Side-chain swaps in a nanobody against rye ribosomal protein eS7

The target is small ribosomal subunit protein eS7 from Secale cereale: MYTARKKIQKDKGLEPSEFEDTVAQAFFDLENGNQELKSDVKDLYINAAFQMDVAGNRKAVVIHVPYRLRKNFRKIHVRLVRELEKKFSGKDVVIVATRRIVRPPKKGSAVVRPRTRTLTAVHDGLLEDVVYPAEIVGKRVRYRLDGSKIIKIFLDPMERNNTEYKLDTFTAVYRRLCGKDVVYEYPVAETA

The starting nanobody (VHH), numbered sequentially along its chain: QVQLVETGGGLVQPGGSLRLSCTASGFIFFIYAMNWVRQAPGKGLEWLSSIDWDGEEKTYADSVKGRFTISRDNAKNTLYLQMNSLQPDDTAVYFCARTRISSPGGGFAYWGQGTQVTVSS

In silico complex, binder last:
Amino acid sequence: MYTARKKIQKDKGLEPSEFEDTVAQAFFDLENGNQELKSDVKDLYINAAFQMDVAGNRKAVVIHVPYRLRKNFRKIHVRLVRELEKKFSGKDVVIVATRRIVRPPKKGSAVVRPRTRTLTAVHDGLLEDVVYPAEIVGKRVRYRLDGSKIIKIFLDPMERNNTEYKLDTFTAVYRRLCGKDVVYEYPVAETA
Amino acid sequence: QVQLVETGGGLVQPGGSLRLSCTASGFIFFIYAMNWVRQAPGKGLEWLSSIDWDGEEKTYADSVKGRFTISRDNAKNTLYLQMNSLQPDDTAVYFCARTRISSPGGGFAYWGQGTQVTVSS
């Protein structure tokens, strides 16, 4: 497993969990055993991974990847997830980029917080990652009577066949990551 | 594992009322639109009613509009159909069905076993 450890990088002083080692091994195996993906996976690695329950006996594997590698993961997303789901039979694989939230500056401080690191911006970016390859084309927010909110997300139907069967997983993962409930709709495609 | 279990069917006289329930498990109920359909003996499936994920949008087939009312309780994972002014033509097996998304449309992905409703004098 030593060479598979190149596929996972933890913060200082942390060791990968047993499950994280299993996911890192899956990436190592793809690099060394899959000719179609080999060059694309060569320089990729993950930060963390965990497994979670979705509904019934269905489970998800959530993989955190470095934000700087986000575009590289997106380039091969459909093929990569297909191969990973073969290795993790019966589980949906979700890939999200790691992000940091910067707290608001103290009152009177000259420090300006980047908009991309607010709580809202991070949660929006995580939702985009969760539903990928579907593209979010709109959203509506609704508040329940207890003050909690639910978000209705409109997904571009172009990727409907690749995403519609995973909606339970998307909802469960986003709730785990951000504490928010989401429902989905695919609007009718506009003809040009 | 997706399960939909219908209850509340039975024998009723013409003009009577029944309320059907459908209990859902194995999926996240509140993100999906739900439907009632029926199948009369020797006939195909007939769509009756749809309700969106939060219950704000409801639609009905012309054959049942004004007599049937669809509702849902997302806290209990339960779909309901209140059927009033029942006629012999309403005799059928009634199924609840889940759509693929939060709004009506897109075909039915999962079905219950059905509950028999018989309307006869």

All structures and binding effects described here come from computational prediction, not from laboratory measurement.

1. Problem: Predict how Arg100→Ser, in the binder's CDR3, affects complex formation. The starting design, our current lead, has no reliable pose, so the arginine's contacts are unknown. Solution: Complex formation is predicted to be disfavoured, with some doubt. The variant cannot be placed reliably either, and the swap is dropped.

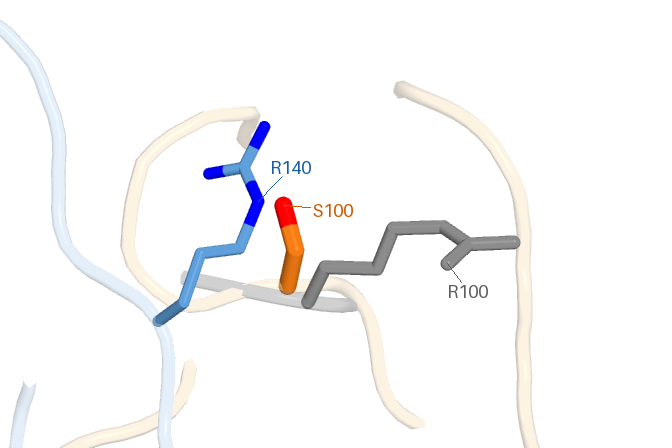
Arg100→Ser near target Arg140, with the old binder laid onto the new pose, the old side chain gray, the new one orange and target residues blue. Only one of the repeated predictions is pictured each time, with dashes for its possible hydrogen bonds; the text goes by what most predictions agree on, which may be fewer bonds.

2. Problem: Imagine a binder differing from the current lead only by Ser102→Arg, at a CDR3 position with no established partner. How would its affinity compare? Solution: Its predicted affinity is probably lower. Adding a long, positive side chain leaves the pose unresolved, and Ser102 stays.

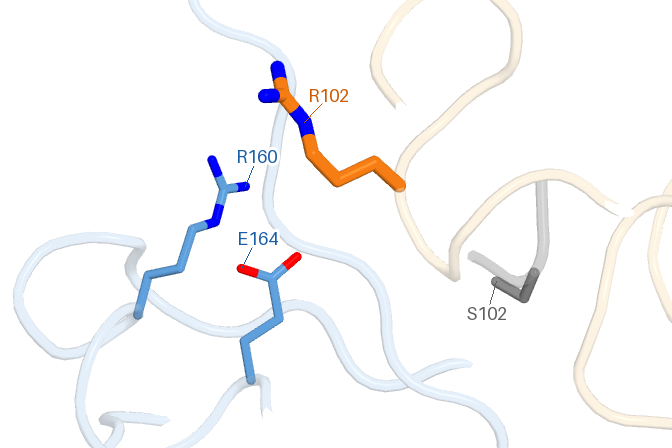
Ser102→Arg near target Arg160 and Glu164, with the old binder laid onto the new pose.

3. Problem: The partners of binder Arg100 remain unknown. Is Arg100→Asn deleterious to binding? Solution: Probably yes, according to the prediction, and no dependable pose emerges. Asparagine and serine both give up length and positive charge, a tentative hint that one of these matters. Arg100 stays.

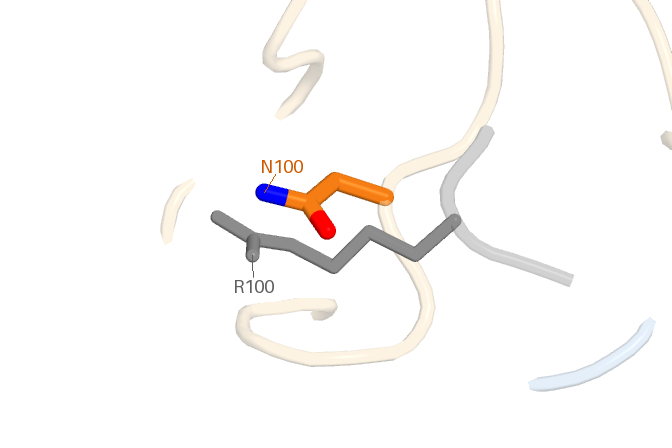
Arg100→Asn, with the old binder laid onto the new pose and no target residue close enough to draw.

4. Problem: Please say whether Ile28→Leu, at a CDR1 position whose contacts are undefined, tends to improve or spoil binding. Solution: It probably spoils predicted binding, so Ile28 stays. The swap only moves the branch point of a hydrophobic side chain, and without a trustworthy pose the result is unexplained.

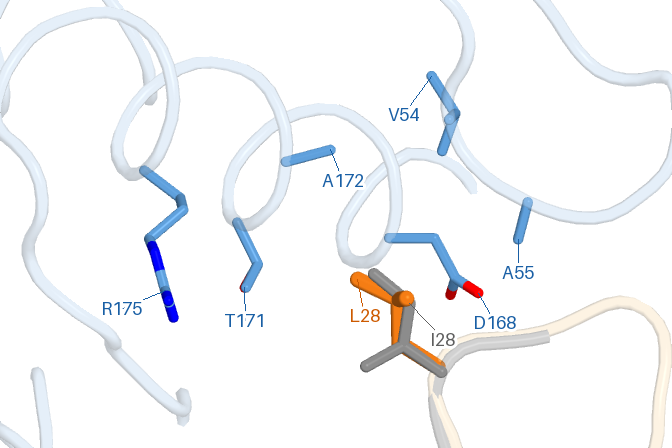
Ile28→Leu among target Val54, Ala55, Asp168, Thr171, Ala172 and Arg175.

5. Problem: Predict the effect on complex formation of Ile31→Tyr in CDR1, where the isoleucine has no assignable contacts. Solution: The modelled complex is probably disfavoured. With a large aromatic ring in place of a compact aliphatic group, the binder's placement remains uncertain. Ile31 stays.

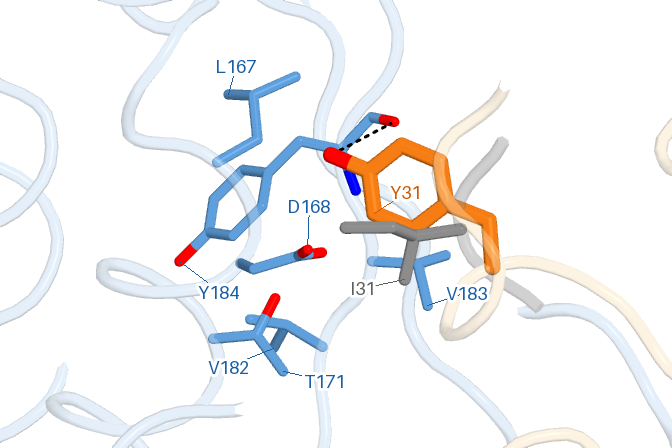
Ile31→Tyr among target Leu167, Asp168, Thr171, Val182, Val183 and Tyr184.

6. Problem: Suppose the only change is Gly106→Phe in CDR3, where the glycine has no known partner. How would affinity compare? Solution: It is computed to be probably lower. Phenylalanine adds bulk and restricts the backbone, but there is no reliable pose to show whether either is responsible. Gly106 stays.

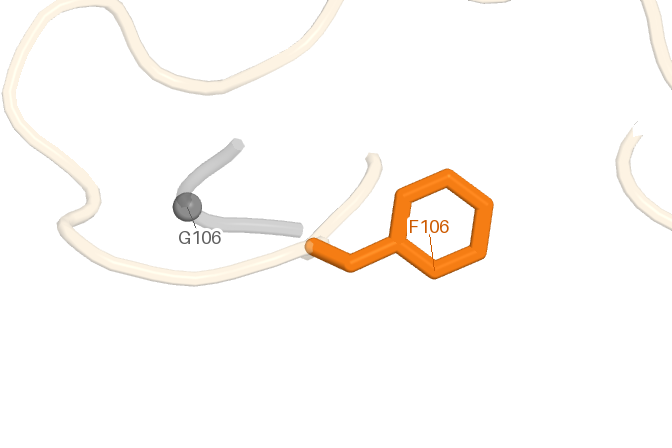
Gly106→Phe, with the old binder laid onto the new pose and no target residue within drawing range.

7. Problem: Binder Thr99, near the start of CDR3, has no assignable contacts. Is Thr99→Ser deleterious to binding? Solution: No; it is predicted to be highly advantageous, and this design becomes the current lead. The binder now takes a defined pose, yet Ser99 makes no consistent contact with the target. Direct contacts therefore do not explain the gain; removing a methyl group may let CDR3 adopt a more suitable shape.

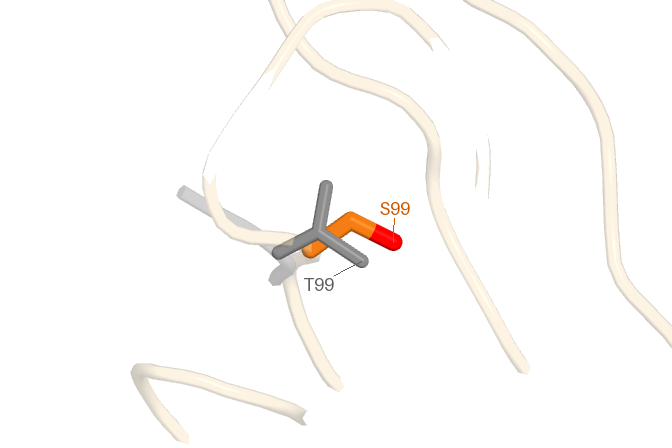
Thr99→Ser, with no target residue close enough to draw.

8. Problem: In CDR2, Glu56 just grazes target Arg142. Does Glu56→Tyr tend to improve or spoil binding? Solution: It seems to do neither in the prediction, so Glu56 stays. Tyrosine also only brushes Arg142. Elsewhere, the backbone of binder Gly26 gains a hydrogen bond to target Arg58, while binder Ile28 loses contact with target Ala172 and binder Ser102 loses its hydrogen bond to target Glu185. These changes may offset one another, and the negative charge at position 56 appears dispensable.

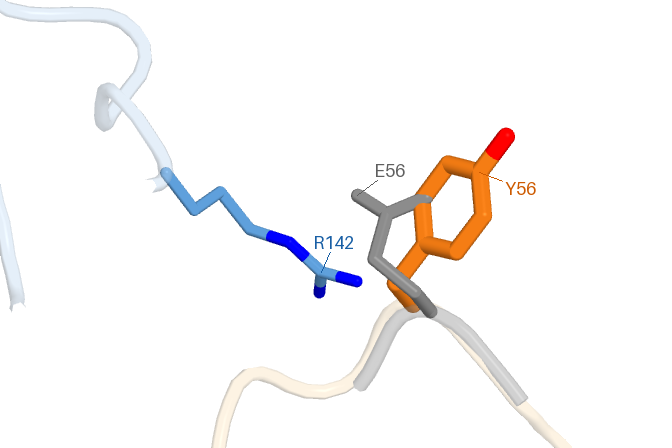
Glu56→Tyr beside target Arg142.

9. Problem: In CDR1, Ile31 now rests against target Leu167, Thr171 and Val183. Predict the effect of Ile31→Arg on complex formation. Solution: Complex formation is predicted to be strongly disfavoured, and the swap is dropped. The binder no longer has a dependable pose. This largely nonpolar patch, spanning a helix and a strand, probably cannot accommodate a long side chain whose charge needs water or a polar partner.

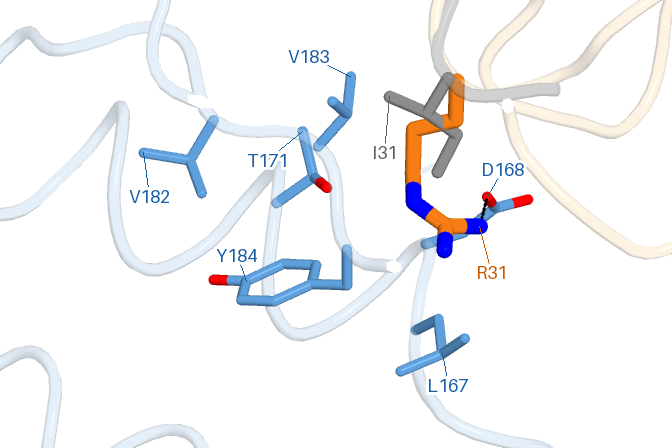
Ile31→Arg among target Leu167, Asp168, Thr171, Val182, Val183 and Tyr184.

10. Problem: In CDR3, Ile101 lies against target Glu185 and Tyr186. How would a version differing only by Ile101→Thr compare in affinity? Solution: Its predicted affinity is higher, and it becomes the current lead. Thr101 keeps the contact with Tyr186 but not with Glu185. Binder Ile31 gains contact with target Asp168, while binder Ser102 loses its hydrogen bond to Glu185. Threonine is branched like isoleucine but smaller and more polar, which may suit a spot beside an acidic residue while preserving the packing against tyrosine.

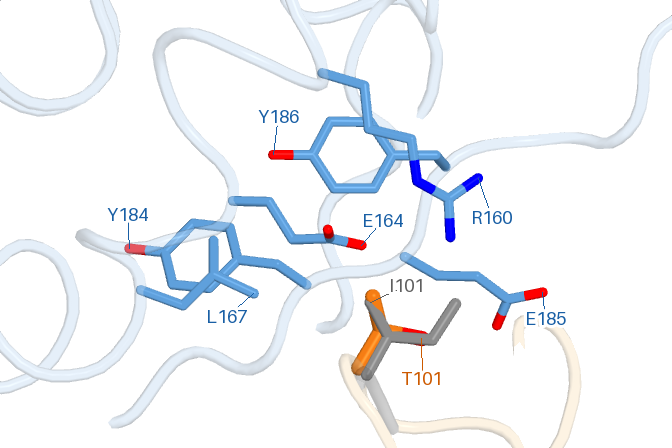
Ile101→Thr among target Arg160, Glu164, Leu167, Tyr184, Glu185 and Tyr186.

11. Problem: Binder Ile31 now touches target Leu167, Asp168, Thr171 and Val183. Is Ile31→Phe deleterious to binding? Solution: Yes, it is predicted to be severely deleterious, and Ile31 stays. The pose becomes unreliable, so hydrophobicity alone seems insufficient. Taken with arginine and the less certain tyrosine result, this suggests that the patch needs a compact aliphatic shape.

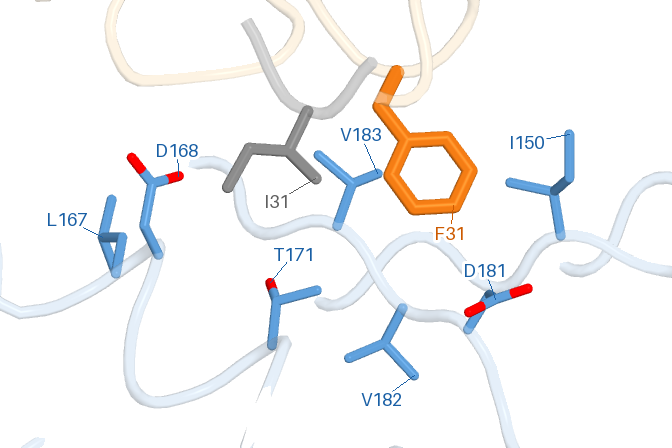
Ile31→Phe among target Ile150, Leu167, Asp168, Thr171, Asp181, Val182 and Val183.

12. Problem: In the current lead, Arg100 of CDR3 leans on target Glu164. Please say whether Arg100→Ser tends to improve or spoil binding in this setting. Solution: It tends to spoil predicted binding, so Arg100 stays. Ser100 still touches Glu164 and forms hydrogen bonds to it and to target Arg160. Binder Tyr32, Glu56 and Ser103 gain packing against target Leu167, Arg142 and Glu185, respectively, while binder Ile31 loses its contact with Asp168. The added contacts do not account for the decline. Losing a long, positive side chain beside acidic Glu164 might, and this would also fit the earlier serine and asparagine designs.

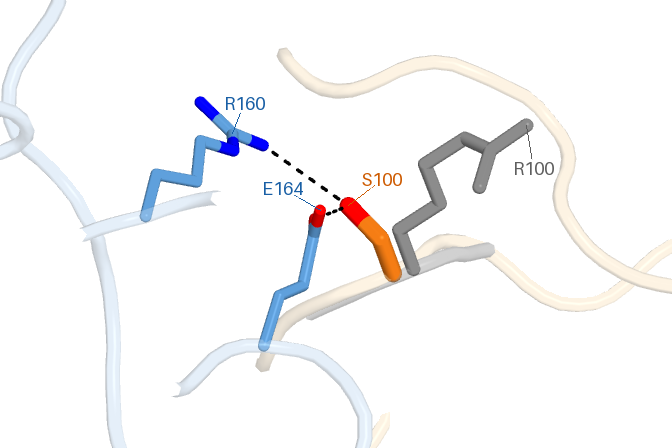
Arg100→Ser beside target Arg160 and Glu164.

13. Problem: Phe108, toward the end of CDR3, has no persistent contact with the target. Predict the effect of Phe108→Met on complex formation. Solution: Complex formation is predicted to be slightly favoured, making this the current lead. Met108 has no persistent target contact either, so the interface offers no explanation. A more flexible hydrophobic side chain may help the loop settle against the rest of the nanobody.

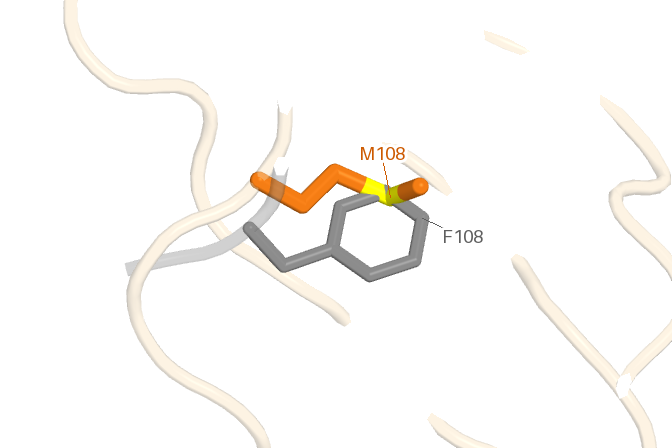
Phe108→Met, with no target residue near enough to draw.

14. Problem: In CDR3, Thr101 sits against target Tyr186. Imagine the current lead with Thr101→Gly alone. How would its affinity compare? Solution: Its predicted affinity is far lower, and Thr101 stays. Glycine loses the Tyr186 contact and only skims target Leu167 and Tyr184. Binder Tyr32 gains contact with Leu167 and binder Glu56 forms a salt bridge with target Arg142, but binder Arg100 comes close to the similarly charged target Arg160. Lost packing, a looser loop and charge repulsion plausibly outweigh the gains. Position 101 seems to benefit from a modest side chain, but not from having none.

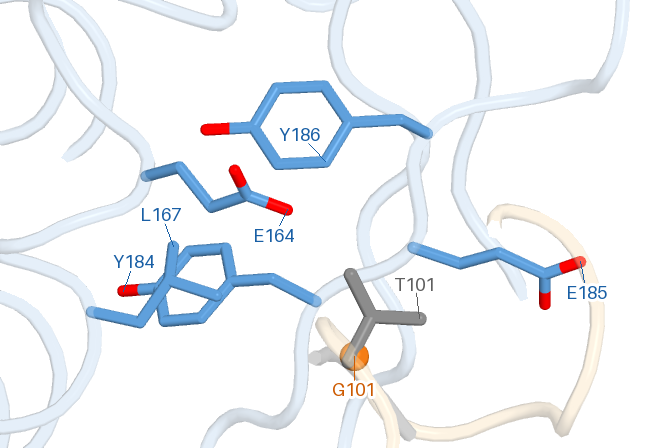
Thr101→Gly among target Glu164, Leu167, Tyr184, Glu185 and Tyr186.

The best design overall carries Thr99→Ser + Ile101→Thr + Phe108→Met. It is predicted to bind far better than the start, with moderate confidence in its modelled interface.

Its sequence is: QVQLVETGGGLVQPGGSLRLSCTASGFIFFIYAMNWVRQAPGKGLEWLSSIDWDGEEKTYADSVKGRFTISRDNAKNTLYLQMNSLQPDDTAVYFCARSRTSSPGGGMAYWGQGTQVTVSS

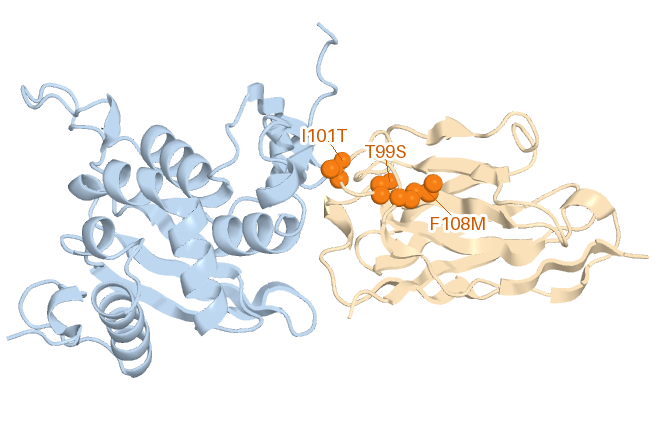
The whole final complex, with the target pale blue, the binder pale orange and the side chains that differ from the start as orange spheres.

For this target, the predictions favour hydrophobic binder residues gathered around target Val183. Binder Phe30 and Trp53 cover that valine and target Ile150, while binder Ile31 reaches from it to Leu167, Asp168 and Thr171 on the target helix. Position 31 does best with compact, aliphatic isoleucine. Binder Ile28 also lies against the helix, and both its backbone and binder Tyr32 form hydrogen bonds with Asp168.

Around this patch, the modelled interface is more polar. Binder Asp54 forms a salt bridge with target Arg142, which the apparently more tolerant position 56 also touches. In CDR3, Ser102 pairs with the backbone of target Tyr184, and Ser103 forms a hydrogen bond with target Glu185. The roles of binder positions 30, 32, 53, 54 and 103 rest on modelled contacts alone, since no swap tests them.

Within CDR3, the predictions favour arginine at 100 beside target Glu164 and a small, branched threonine at 101 against target Tyr186. Away from direct contact, they strongly favour serine at 99 and slightly favour methionine at 108. They argue against aromatic rings or arginine at 31, short neutral residues at 100 and glycine at 101, even when a swap brings new hydrogen bonds or a salt bridge.